The target is the ester cyclase from Spirosoma validum.

Target sequence: MSLEENKQFMNSFIEEVINKKNLAAADKLVAEDFIEHLPFPGQGPGREGLKFALNSMFIGFPDMNWTVHEQIAEGERVVTRFSWTGTHQGDFMGIPATNKRVDVWGVVIDVVRDNLFSESRIIMDTIGLLQQVGVMA

Starting binder sequence: PNYLPGETPEEYERRWRQVLELMPYAIQQFLIKERLAGRSPEVIQRRLDKNVRGIVQALRDQGVADAIPEFLARAAVLAQ

Every structure and binding outcome here is a computed prediction, with no laboratory measurement behind it.

## Candidate 1

Problem: Is predicted binding gained or reduced when the binder takes V to L at position 19, Q to V at position 29 and F to W at position 30?

Solution: Reduced, and sharply. In the starting binder's first helix, Q29 hydrogen-bonds to the backbone of target I122 and M124, V19 shares a backbone hydrogen bond with target M93, and F30 grazes target I127. The candidate has no reliable bound structure. Valine's side chain cannot make glutamine's hydrogen bonds, a plausible cause, though any of the three mutations could contribute.

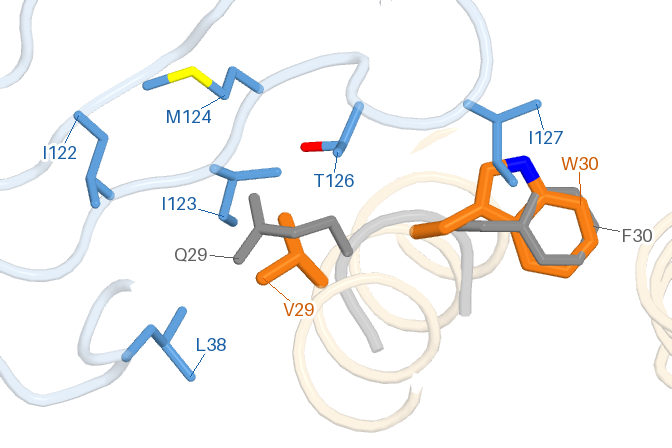
Q to V at position 29 and F to W at position 30, overlaid on the earlier pose near target I122, M124 and I127, with old side chains gray, new ones orange and target residues blue. Throughout, dashed lines are the polar contacts of just the one model drawn; the description keeps to bonds found in a majority of the models.

## Candidate 2

Problem: Do Q to W at position 18 and Q to F at position 28 enhance predicted binding?

Solution: No, they greatly reduce it. Binder Q18 rests against target M93 and G94, while Q28 just brushes target L38. With both glutamines replaced, the binder cannot be placed with confidence. The aromatic rings may be too bulky beside these target loops.

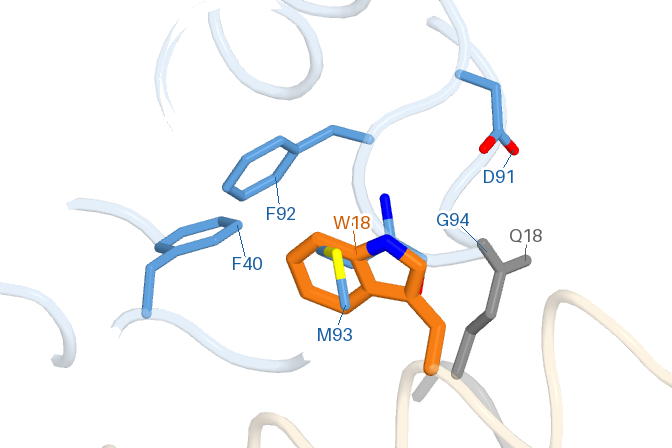
Q to W at position 18, overlaid on the earlier pose near target F92, M93 and G94.

## Candidate 3

Problem: Are Q to E at position 28, Q to L at position 29 and A to P at position 58 positive, negative or null for predicted affinity?

Solution: Strongly negative, most likely. No dependable pose emerges. Leucine cannot supply binder Q29's hydrogen bonds, and proline may distort the second helix where binder A58 meets target M136. Either could explain the loss.

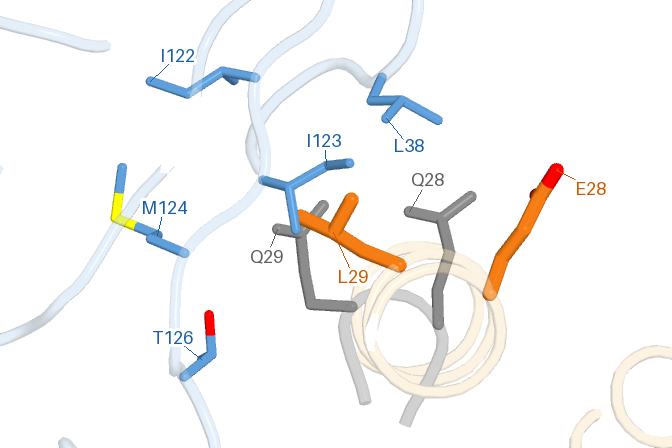
Q to L at position 29 and Q to E at position 28, overlaid on the earlier pose near target L38, I122 and M124.

## Candidate 4

Problem: If the binder carries P to S at position 1, does its predicted binding get stronger?

Solution: Yes, it does, and this becomes the working design. Neither residue at this loop position holds a contact with the target. Elsewhere, binder L22 picks up target I95, but the contacts do not show how the mutation helps.

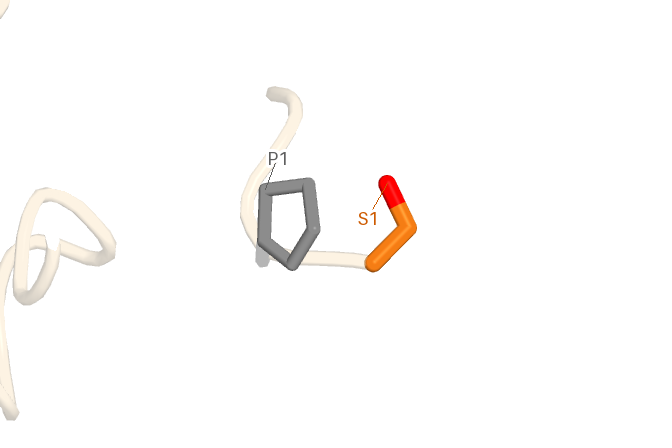
P to S at position 1, with no target residue near enough to draw.

## Candidate 5

Problem: Do L to F at position 4, Q to I at position 28 and A to G at position 58 help or hurt predicted binding?

Solution: They hurt badly. Binder L4, Q28 and A58 only skim target P96, L38 and V135, respectively, so lost contacts hardly explain why the pose becomes uncertain. Flexible glycine might destabilize the second helix, but its effect is not isolated.

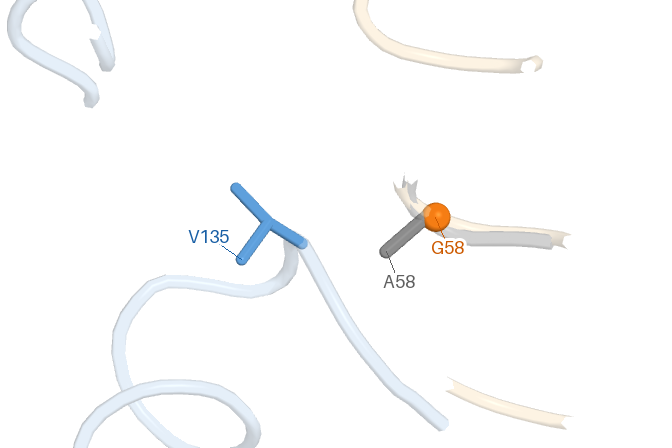
A to G at position 58, overlaid on the earlier pose beside target V135.

## Candidate 6

Problem: Is modelled binding gained or reduced with R to E at position 15, Y to H at position 25 and Q to K at position 28?

Solution: Greatly reduced. In the working design, R15 lies against target G94, and Y25 nestles among target P39, F40, P41 and T126. The candidate finds no convincing placement. Histidine, smaller and more polar, may cover that patch poorly, although the charge changes at the other two positions could also matter.

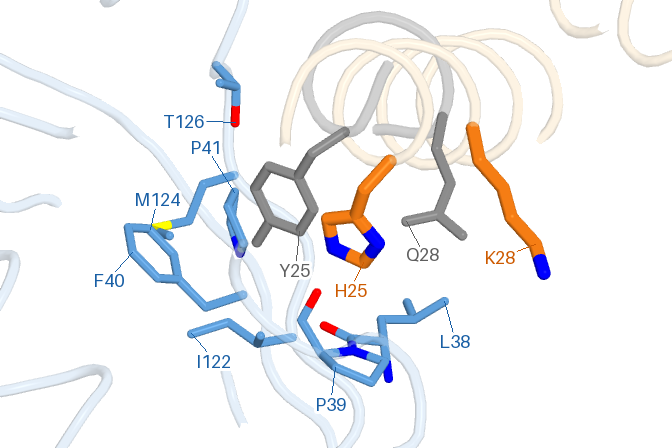
Y to H at position 25 and Q to K at position 28, overlaid on the earlier pose near target L38, P39, F40 and P41.

## Candidate 7

Problem: Do W to K at position 16, K to R at position 33 and L to T at position 36 enhance computed binding?

Solution: Yes, and all three join the working design. Binder R33 keeps lysine's salt bridge to target D125, though not its packing against target W105, I123 and D125. Position 36 loses a faint touch on target I123, and position 16 has no lasting contact either way. Binder L22 trades target I95 for L130, while binder Q62 reaches I95. Arginine's forked tip suits aspartate, but no one mutation can claim the gain.

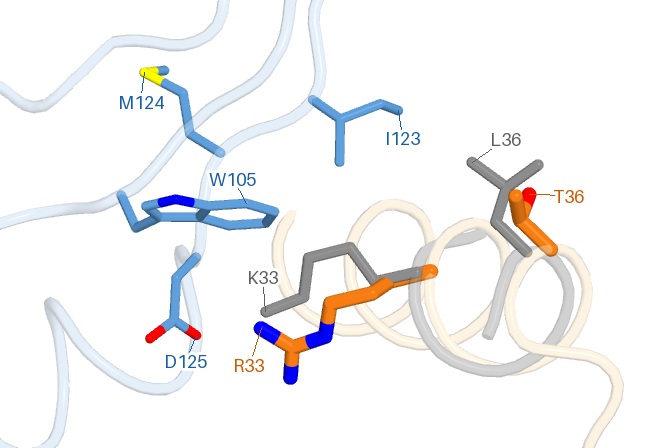
K to R at position 33 and L to T at position 36, near target W105, I123 and D125.

## Candidate 8

Problem: How does Y to E at position 25 rate for predicted affinity: positive, negative or null?

Solution: Very negative, most likely. Binder Y25 packs against target P39, F40, P41 and T126, and replacing it alone leaves no trustworthy pose. Proline and phenylalanine rings make good partners for an aromatic face. Glutamate probably gives up that packing while bringing a charge to a largely nonpolar patch.

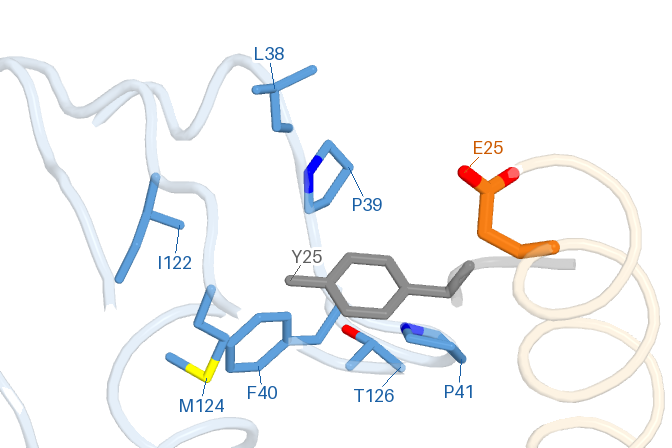
Y to E at position 25, near target P39, F40, P41 and T126.

## Candidate 9

Problem: With Y to R at position 12 and P to V at position 24, is binding expected to get stronger?

Solution: Yes, it is, and the working design takes both. Neither position steadily touches the target, before or after. However, binder V19 recovers the starting design's backbone hydrogen bond to target M93 and adds packing with target I95, while binder A58 settles against target V135. Removing a mid-helix proline may steady the first helix, though that mutation is never tried alone.

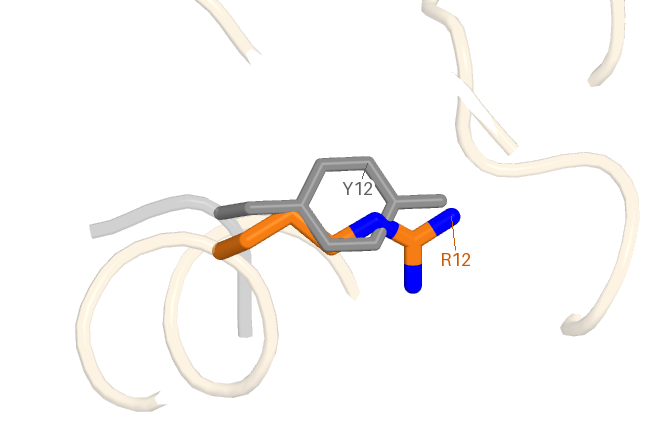
Y to R at position 12, with no target residue close enough to show.

## Candidate 10

Problem: Do N to A at position 51 and Q to M at position 62 help or hurt predicted binding?

Solution: Neither, so the working design stands. Binder N51 packs against target I127 and M136, which alanine scarcely reaches. Position 62 shifts from target I95 to V135, and binder V19 and A58 lose their newly gained packing. These contacts appear to have some slack.

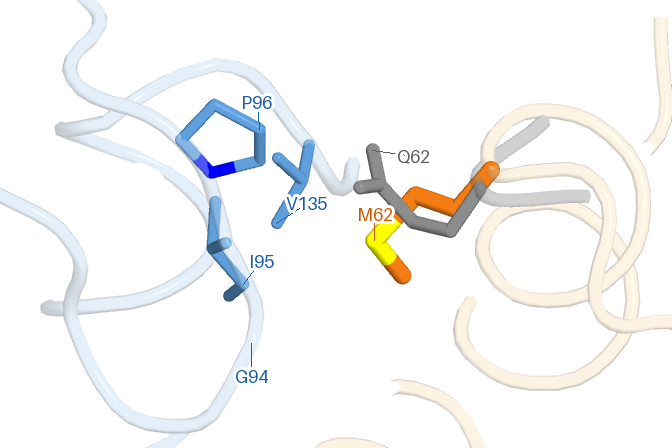
Q to M at position 62, near target I95 and V135.

## Candidate 11

Problem: Is computed binding gained or reduced with E to A at position 21 and Q to R at position 28?

Solution: Neither; it is about unchanged, and the pair is not kept. Alanine retains only a trace of binder E21's packing with target P41. Position 28 grazes target P39 instead of L38, and binder Q29 loses packing with target I123 but keeps its hydrogen bonds. Position 28 can evidently change, so it need not be the culprit in the earlier losses.

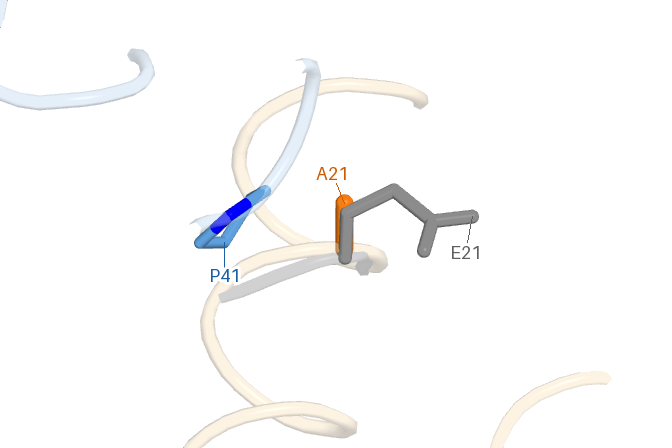
E to A at position 21, beside target P41.

## Candidate 12

Problem: Do V to L at position 19, A to M at position 26 and Q to I at position 29 enhance predicted binding?

Solution: No, they reduce it severely. Binder I29 packs against target L38, I123 and T126 but lacks glutamine's hydrogen bonds, and binder L19 loses the backbone bond to target M93. Binder M26 gains a backbone hydrogen bond to target T126 and swaps target I127 for L130, while other packing is reshuffled. The new contacts apparently cannot make up for the lost ones.

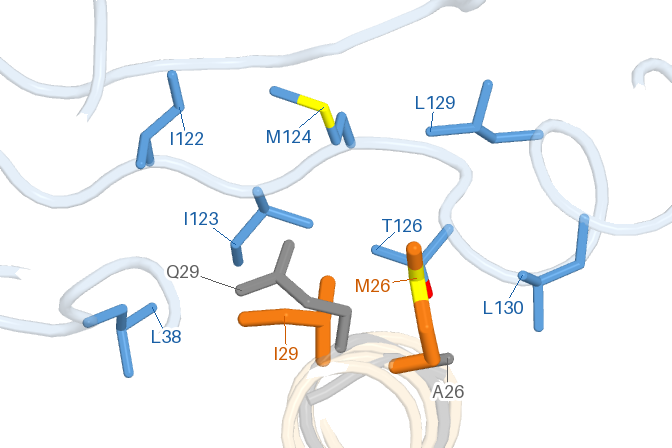
Q to I at position 29 and A to M at position 26, near target I122, M124, T126 and L130.

## Candidate 13

Problem: Are A to G at position 26, R to W at position 33 and N to L at position 51 positive, negative or null for modelled affinity?

Solution: Null, most likely, and none is carried forward. Binder G26 loosens alanine's contact with target T126 and I127. Binder W33 lies against target W105, as arginine does in the working design, but forfeits the salt bridge to target D125. Binder L51 keeps target I127 and drops M136. The salt bridge seems dispensable in this combination.

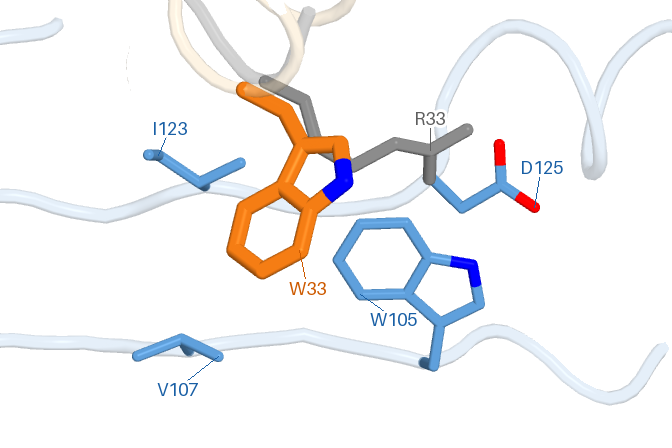
R to W at position 33, near target W105 and D125.

## Candidate 14

Problem: If the binder carries E to V at position 21, A to I at position 26 and Q to V at position 29, does predicted binding strengthen?

Solution: No, it weakens greatly. Binder V21 still meets target P41, and I26 adds target L130 and a backbone hydrogen bond to target T126. Binder V29 touches only target T126, without glutamine's hydrogen bonds. Binder Y25 and I55 also lose target T126 and M136, respectively. Losing Q29 is again the likely problem, though crowding at position 26 may contribute.

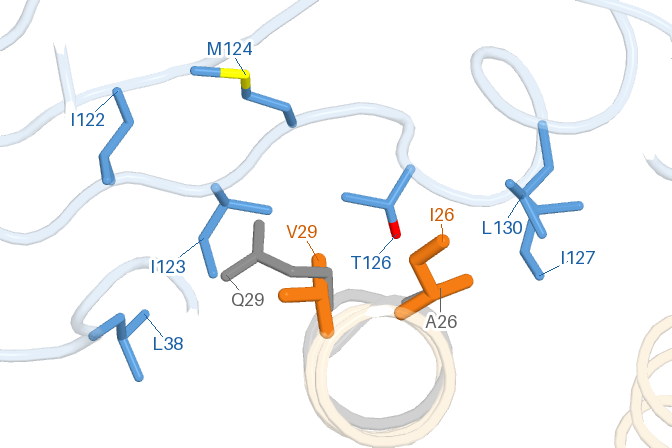
Q to V at position 29 and A to I at position 26, near target I122, M124, T126 and I127.

## Candidate 15

Problem: Does L to F at position 22 help or hurt computed binding?

Solution: Neither, so leucine stays. Phenylalanine keeps target F92, M93 and L130 and adds F40, T126 and L129. Meanwhile, binder V19, Y25 and A26 lose target I95, T126 and I127, respectively. The larger ring suits this hydrophobic pocket, but seems to gain contacts at its neighbors' expense.

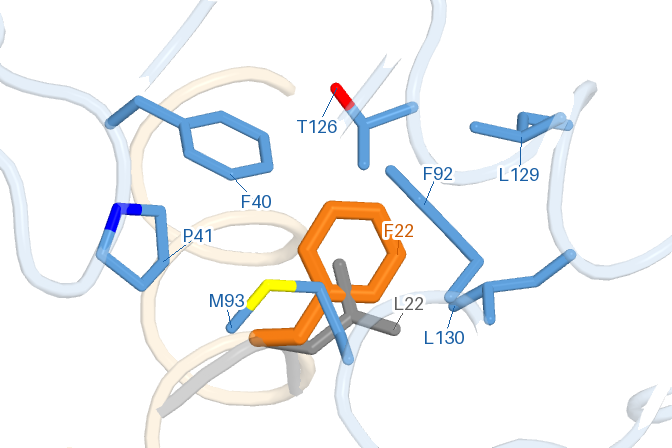
L to F at position 22, among target F40, F92, M93 and L130.

## Candidate 16

Problem: Is predicted binding gained or reduced with F to L at position 30, Q to E at position 57 and Q to M at position 62?

Solution: Neither; it stays about level, and the working design is retained. Leucine loosens binder F30's contact with target I127, and position 57 has no stable contact either way. As in candidate 10, position 62 moves from target I95 to V135 while binder V19 and A58 lose packing, with little apparent net cost.

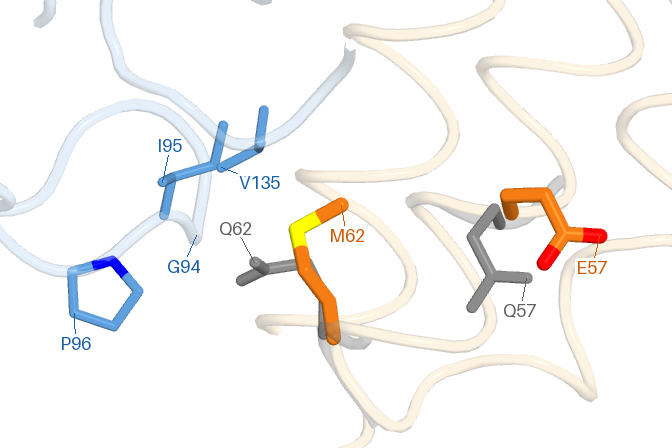
Q to M at position 62 and Q to E at position 57, with target I95 and V135.

## What the predictions favor

The best design is candidate 9, predicted to bind far better than the start. It carries P to S at position 1, Y to R at position 12, W to K at position 16, P to V at position 24, K to R at position 33 and L to T at position 36.

Final binder sequence: SNYLPGETPEERERRKRQVLELMVYAIQQFLIRERTAGRSPEVIQRRLDKNVRGIVQALRDQGVADAIPEFLARAAVLAQ

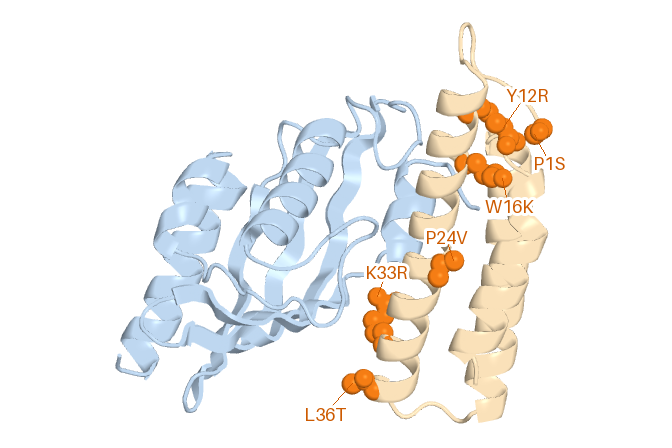
The final complex, with the target pale blue, the binder pale orange and side chains that differ from the start as orange spheres.

The predictions favor preserving the center of the first helix's binding face; the gains come with mutations mostly outside the interface. The clearest preference is for aromatic Y25 against target F40 and P41. Binder Q29, whose amide bonds to the target backbone at I122 and M124, also looks important: every candidate replacing it fares far worse, though none replaces it alone.

Around these, the models favor a hydrophobic leucine or phenylalanine at position 22 and probably a small residue at 26. Binder R15, Q18 and V19 line the target loop around M93 and G94. Position 33 accepts a positive charge for target D125 or, in one combination, tryptophan against target W105. The second helix covers target I95, I127, V135 and M136, with some freedom at positions 51 and 62.

The predictions argue against glutamate at position 25 and hydrophobic replacements for Q29. More tentatively, they discourage bulky side chains at positions 18 and 26, and proline or glycine at position 58.